Shaping a nanobody against a RelE/ParE family toxin

The target was a type II toxin-antitoxin system RelE/ParE family toxin from Coriobacteriia, possibly a single domain of it: MSRQYRLQYLPLFWDDLEQAVFYVRDVLKNPAAAERLLDRTEEAILEHAKAPTIAQVHKTTRNRPLPYHWFAVGNYMVFYVVMGDVMEVRRFIYGARDLTKMLP

The starting binder was a nanobody of 123 residues: QVQLQESGGGLVQAGGSLRLSCAASERLSNFGKVGWFRQAPGREREFLAQIRWLTGKAYYAESVKDRTTISRDNAKNTVYLEMNNLNADDTGIYFCAAAQSVTGRSPSSYDYWGQGTQVTVSS

Backbone model:
Amino acid sequence: MSRQYRLQYLPLFWDDLEQAVFYVRDVLKNPAAAERLLDRTEEAILEHAKAPTIAQVHKTTRNRPLPYHWFAVGNYMVFYVVMGDVMEVRRFIYGARDLTKMLP
Amino acid sequence: QVQLQESGGGLVQAGGSLRLSCAASERLSNFGKVGWFRQAPGREREFLAQIRWLTGKAYYAESVKDRTTISRDNAKNTVYLEMNNLNADDTGIYFCAAAQSVTGRSPSSYDYWGQGTQVTVSS
């Protein structure tokens, strides 16, 4: 059976998420969709935390000592790393943006 | 590790109102939810209200929803609880709590807790 991975979040992830919520709620005038985005994002994070090394490794980081895993929530990508029994959620990025400078 | 500190407790007359504040040592925008609970003598902690920080959406316990308001102030990094028409059953210790999870309303779904502030309602 799966072991429990401890979830950890970078402040930058929360900054990313806040910008996405602002856009959906305030620019697109869709507060219900902003709430659903938060629900779906947490649900997906908790599901991946059950077996965090299974998700795709982003190819630009594949050969790094600490490669980035990712999964999609709608049009957003959630990026995280795995450090022992810790899943550290790092970024929440809209899928069409330039990832080269956002995944150091 | 966020530290939470409640204030605004004390003695209140029956029929009166309370306004509690909870200040945090870290940005509450780094958390999924912030909530208020209370504990009457000899009873378990009871959920009162929570707010999803990033959107400001509030949720209330059915028993208090018609006289209770939770609100936030991003600039002051503070969450508030207002409750009107108090009675003796509202006496207890009121706690502020925060969690990174956005779901759940039981005490076990919250990660960080304040020390609590006493509210005593006299008749």

The site was a mostly helical surface where the target's hydrophobic W14, L17 and L38 lay among the acidic D15, E18, E35, D39 and E42. At the start, the binder's CDR1 (including R27 and N30) faced the W14 side, CDR2 (R52, L54, T55, K57) reached across to E35, and CDR3 (Q100, S101, V102) met Y9, W14 and E42. Numbering runs sequentially along each chain, without an antibody scheme.

All structures and effects on binding described here were computed, and none was measured. Each round made substitutions in the best design so far and was judged against it.

Round 1, R52K+V102L, was predicted to be strongly deleterious. The binder's R52 in CDR2 had formed salt bridges with target E35 and D39, while V102 in CDR3 had hydrogen-bonded through its backbone to target E42. Both changes were chemically conservative, but the variant could not be placed reliably, leaving no contacts to explain the loss.

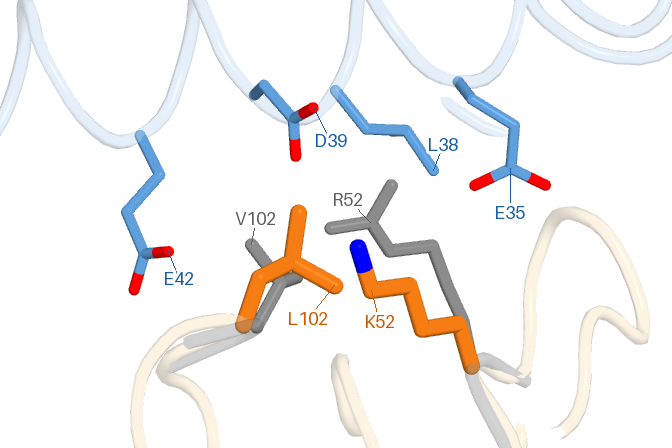
R52K+V102L laid onto the earlier pose near target E35, L38, D39 and E42, with old side chains gray, new ones orange and target residues blue. Dashes in these pictures mark polar contacts in a single prediction; some don't hold up in repeat predictions, and the text doesn't count them.

In round 2, N30P+K57V+Q100H was computed to be favorable and was carried forward. The pose shifted. Binder P30 gave up asparagine's backbone hydrogen bond to target W14 but lay against both W14 and L17, and neighboring F31 gained target Y9 and L17. V57 still touched target E35, while H100 let go of Y9 and W14. Proline restricts the backbone and may have settled CDR1 against the hydrophobic patch, though no substitution was isolated.

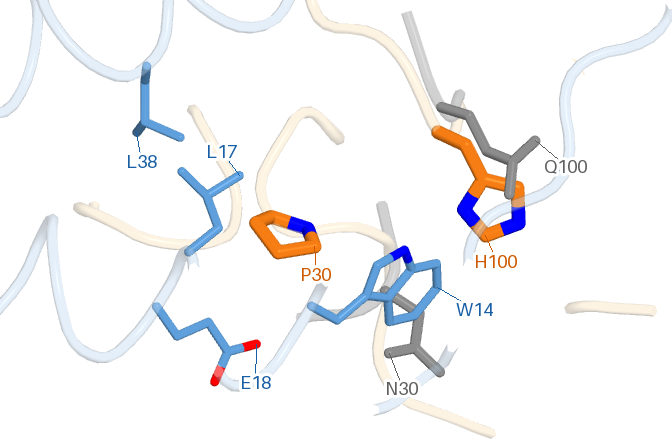
N30P and Q100H with target W14, L17, E18 and L38.

S29N+P30G+S101V, in round 3, was predicted to be deleterious. Binder N29 added hydrogen bonds to target D15 and E18, but G30 only grazed W14, and F31 lost target Y9 and L17. In CDR3, V101 traded serine's hydrogen bond to target E42 for nonpolar contact with E42 and L46. The new polar bonds apparently could not make up for these losses.

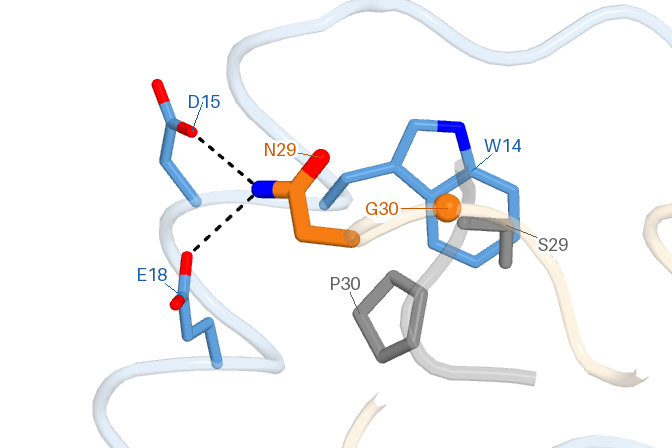
S29N and P30G with target W14, D15 and E18.

Round 4 tried R27W+L54Y, which was computed to be highly unfavorable. Binder W27 rested against target E18 but lacked arginine's salt bridges to D15 and E18. L54 had nestled among target E18, V21, F22 and L38; tyrosine kept only V21 and added a backbone hydrogen bond to R25. Lost charge pairing and a poorer fit could both have contributed.

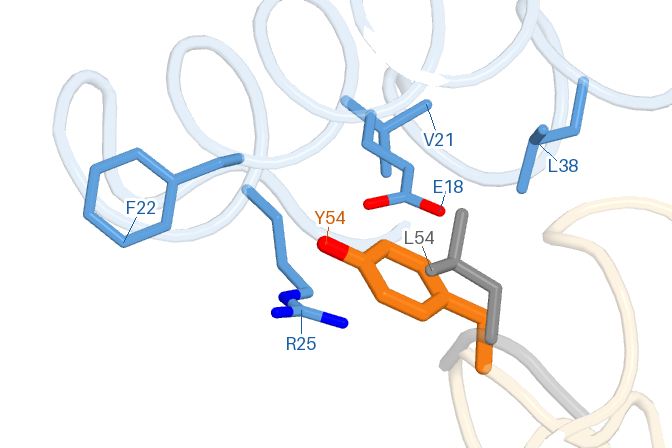
L54Y with target E18, V21, F22, R25 and L38.

For round 5, S29K+R52K, the prediction was beneficial, and both substitutions were kept. Binder K29 lay against target W14, as serine had. K52 retained the salt bridges to target E35 and D39 but no longer touched L38. Elsewhere, binder F31 gained W14 and V102 regained its backbone bond to target E42, although R27 and P30 lost some contact. The slimmer lysine may have let neighboring loops settle. R52K had also appeared in round 1, so its surroundings seemed to matter.

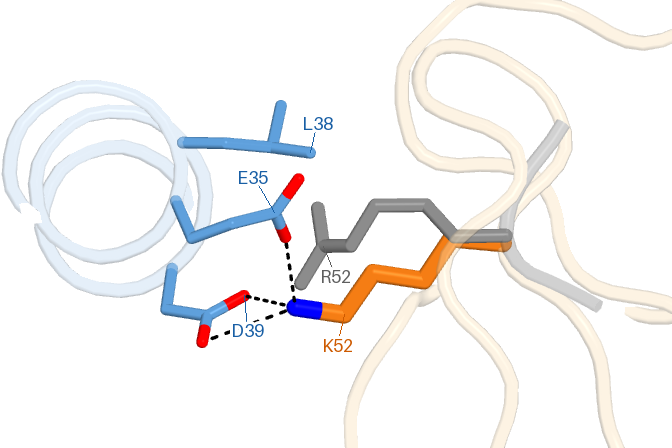
R52K with target E35, L38 and D39.

Round 6, K29S+V102I, was predicted to be neutral, and the best design so far stood. Binder S29 still touched target W14, while I102 kept the backbone bond to E42 and added contact with D39. Unless the two effects cancelled, lysine at 29 was not essential.

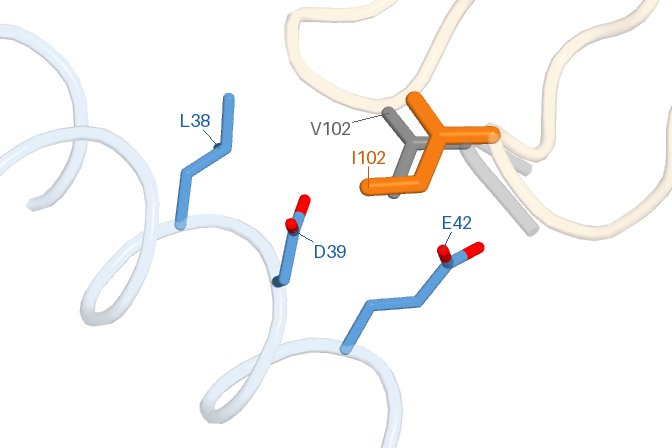
V102I with target L38, D39 and E42.

P30G+K52R+T55D was computed to be very unfavorable in round 7. No dependable pose emerged. The variant removed the binder's proline from target W14, restored arginine at 52, and put aspartate where T55 had hydrogen-bonded to target E35. Repulsion between those two carboxylates was one plausible cause.

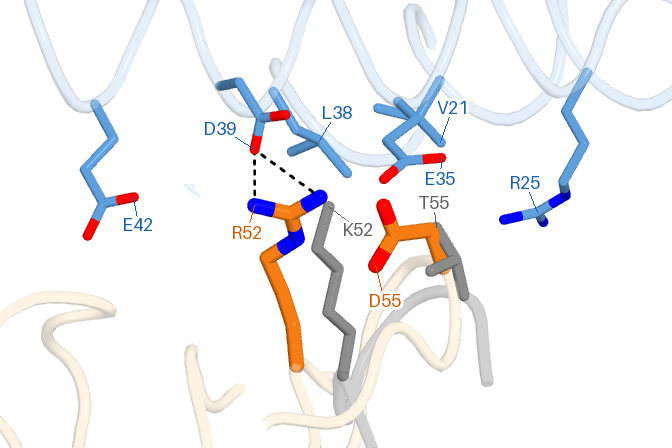
K52R and T55D with target V21, R25, E35, L38, D39 and E42.

In round 8, T55S+H100E+S101D was predicted to be severely deleterious. Again the binder's position was uncertain. Its S101 had hydrogen-bonded to target E42 and H100 had brushed the same residue, so two negative charges there would be expected to repel it. Serine at 55 kept a hydroxyl but lacked threonine's methyl group.

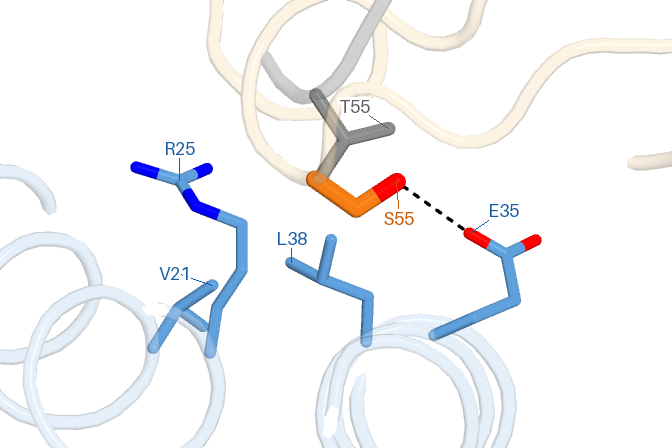
T55S with target V21, R25, E35 and L38.

Round 9 brought F31W+V102R, computed to be unfavorable. Binder F31 had sat in a pocket formed by target Y9, F13, W14, L17, L38, T41, E42 and I45; the larger tryptophan lost L38 and I45. R102 formed salt bridges with target E35 and D39, but binder K52 lost its own to those residues, and S101 lost its bond to E42. The added cation seemed to displace an existing partner.

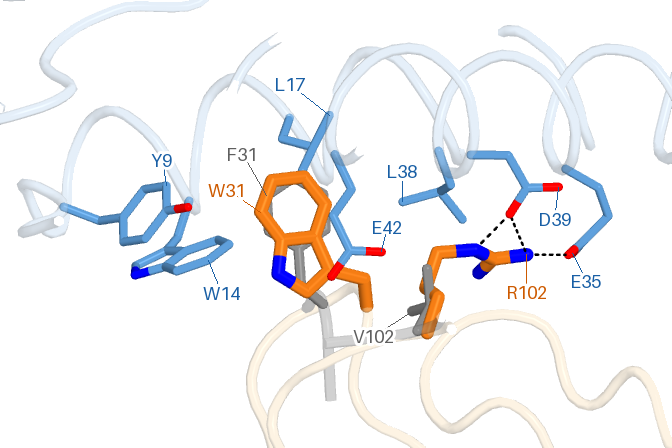
F31W and V102R with target Y9, W14, L17, E35, L38, D39 and E42.

A large deleterious effect was predicted for P30F+V57S+P107E in round 10. Binder F30 reached target P11 as well as W14, S57 hydrogen-bonded to E35, and position 107 made no steady contact before or after. The pose moved: binder K29 left W14 for salt bridges with target D15 and E18, and F31 lost Y9 and F13. The bulky ring at 30 may have pulled F31 partly out of its pocket.

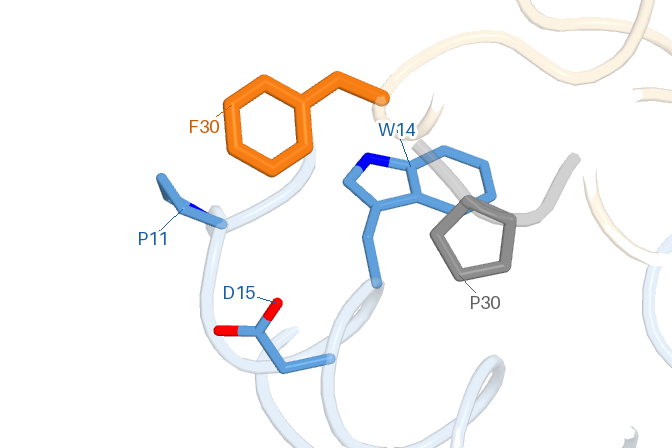
P30F with target P11, W14 and D15.

Round 11, P30I+F31N+T103K, was computed to be strongly unfavorable. The model found no convincing placement. Binder P30 had touched target W14, and T103 had only skimmed E42. The likeliest culprit was asparagine at 31, a small polar group replacing the ring that had filled a largely hydrophobic pocket.

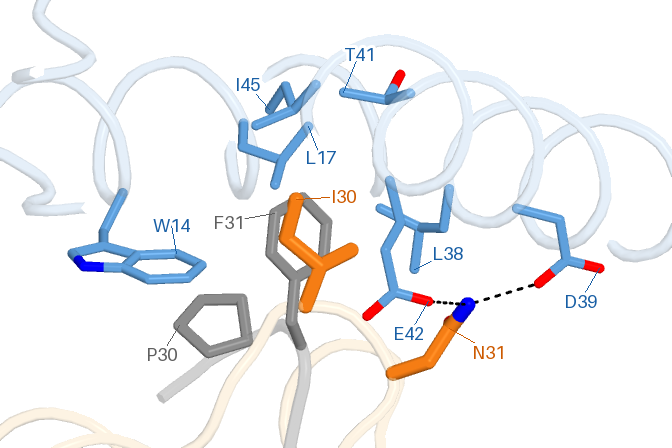
F31N and P30I with target W14, L17, L38, D39, T41, E42 and I45.

With F31V+K52R+V102L, round 12 was predicted to be markedly deleterious. Binder V31 had no steady contact with the target, and in the shifted pose K29 and P30 both left target W14. R52 kept the bridges to E35 and D39, while L102 lost its backbone bond and leaned on target W14 and E42. Valine was probably too short to stand in for the ring.

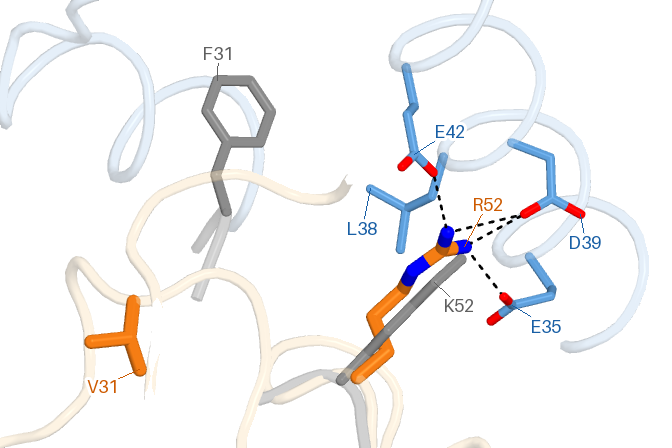
F31V and K52R with target E35, L38, D39 and E42.

Round 13, V57K+V102L, was computed to be favorable and became the best design so far. Binder K57, the starting residue restored, touched target E35 as valine had, and its charge may have suited the acidic surface even without a salt bridge. L102 kept the backbone bond to target E42 and reached L38. The design now held both substitutions of round 1, showing how much their predicted effect depended on the remaining sequence.

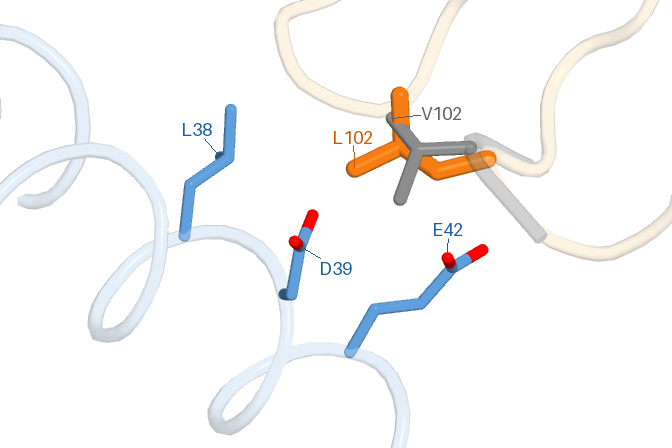
V102L with target L38, D39 and E42.

S101P+L102V, in round 14, was predicted to be highly deleterious. Binder P101 touched target W14 but lost serine's hydrogen bond to E42, and V102 lost both E42 and L38, only brushing L7 and L46. Binder K52 and T55 also lost their bonds to target E35. Since valine at 102 had served earlier, proline was the likelier cause, perhaps by reshaping CDR3.

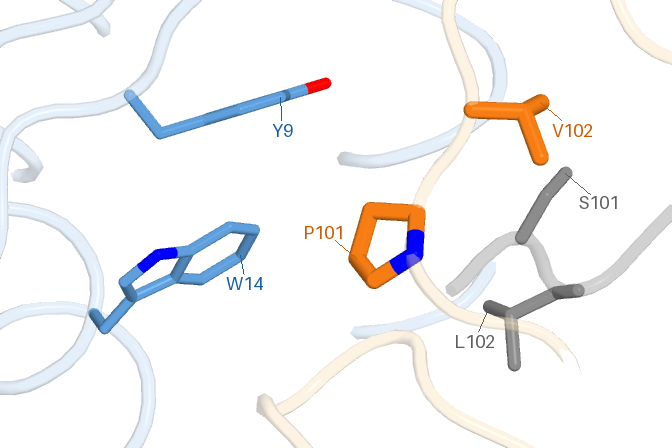
L102V and S101P with target Y9 and W14.

In round 15, L54Y+T55K was computed to be very unfavorable. No trustworthy pose was obtained. The variant removed the binder's leucine from target V21, F22 and L38, along with the threonine hydroxyl bonded to E35. Lysine might have paired with E35, but two larger side chains may not have fitted here.

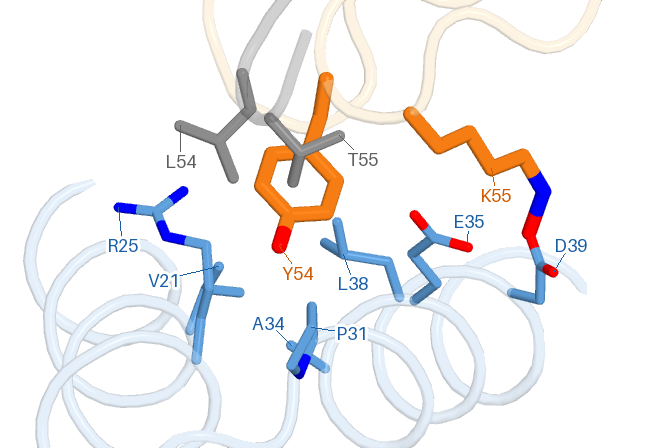
L54Y and T55K with target V21, R25, P31, A34, E35, L38 and D39.

Round 16 tested F31L+T103G, predicted to be strongly deleterious. Binder L31 touched target W14, L17, E18 and L38 but no longer reached Y9, F13, T41, E42 or I45. Position 103 stayed marginal. The pose changed, with binder K29 and P30 leaving W14 and K52 exchanging target E35 for E42. Hydrophobicity at 31 seemed insufficient without phenylalanine's shape.

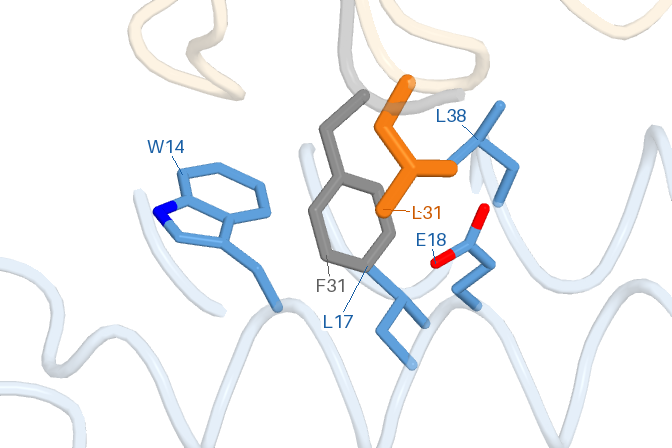
F31L with target W14, L17, E18 and L38.

K29M+L102W was computed to be severely unfavorable in round 17. Binder M29 lost target W14. W102 kept its backbone bond to E42 and spread over target W14, L17, L38 and T41, but the pose shifted and binder F31 lost Y9, F13 and L17. Tryptophan appeared to compete for the pocket that phenylalanine already occupied.

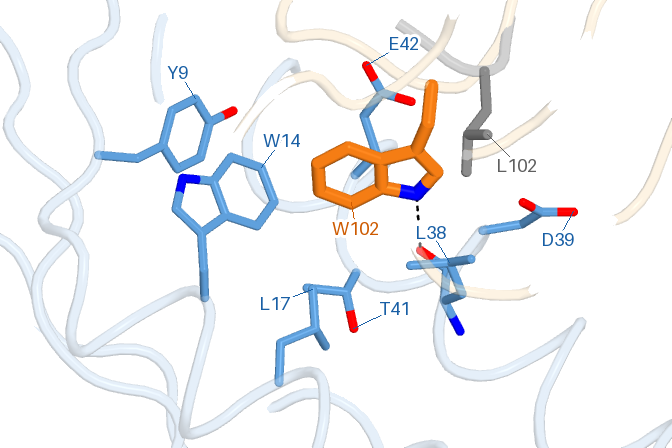
L102W with target Y9, W14, L17, L38, D39, T41 and E42.

Round 18, T55L+L102N, was predicted to be deleterious. Binder L55 lay against target V21, F22, R25, A34, E35 and L38 but could not hydrogen-bond to E35. N102 kept the backbone bond to target E42 and lost L38. The wider nonpolar contact at 55 apparently did not repay these losses.

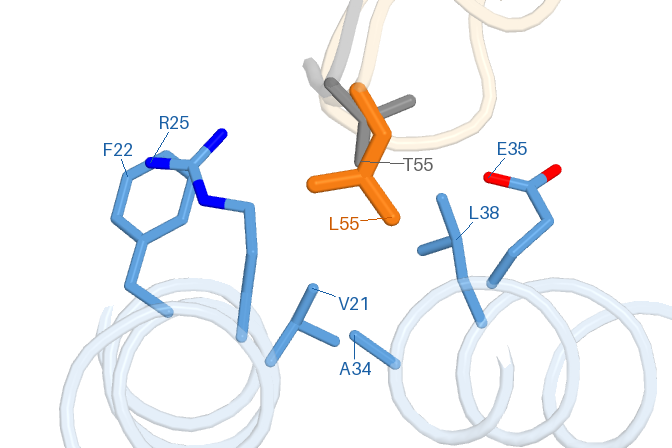
T55L with target V21, F22, R25, A34, E35 and L38.

The best design overall came from round 13 and differed from the start by S29K+N30P+R52K+Q100H+V102L. It was predicted to be far more favorable than the starting binder, with a confidently modelled interface. Its sequence was: QVQLQESGGGLVQAGGSLRLSCAASERLKPFGKVGWFRQAPGREREFLAQIKWLTGKAYYAESVKDRTTISRDNAKNTVYLEMNNLNADDTGIYFCAAAHSLTGRSPSSYDYWGQGTQVTVSS

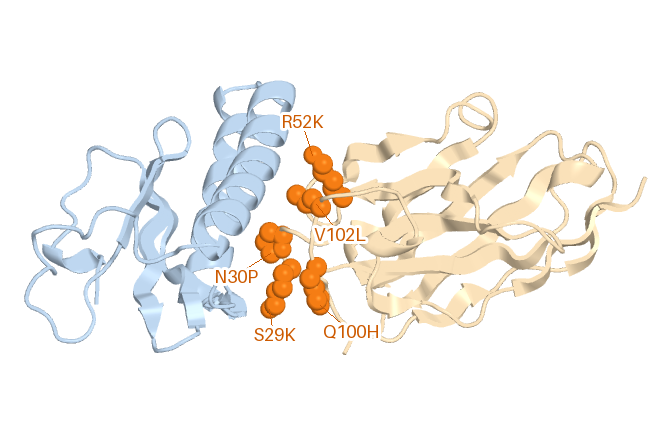
The final complex, with the target pale blue, the binder pale orange and side chains that differ from the start as orange spheres.

Because substitutions always came in groups, the lessons for single positions remain inferences. The predictions favored phenylalanine at binder position 31, filling the pocket between target Y9, W14, L38 and I45, with proline at 30 against W14. They also favored leucine at 54, beside target V21 and F22, and a medium aliphatic side chain at 102, with leucine reaching L38 and its backbone bonded to E42.

Around that core, the predictions favored matching the target's acids: binder R27 with E18, K52 with E35 and D39, and the small hydroxyl side chains T55 and S101 with E35 and E42. Positions 29 and 57 seemed more tolerant. They disfavored designs that replaced F31 or P30, put acids near target E35 or E42, placed tyrosine at 54 or proline at 101, or added a large side chain at 102 that took over another residue's contacts.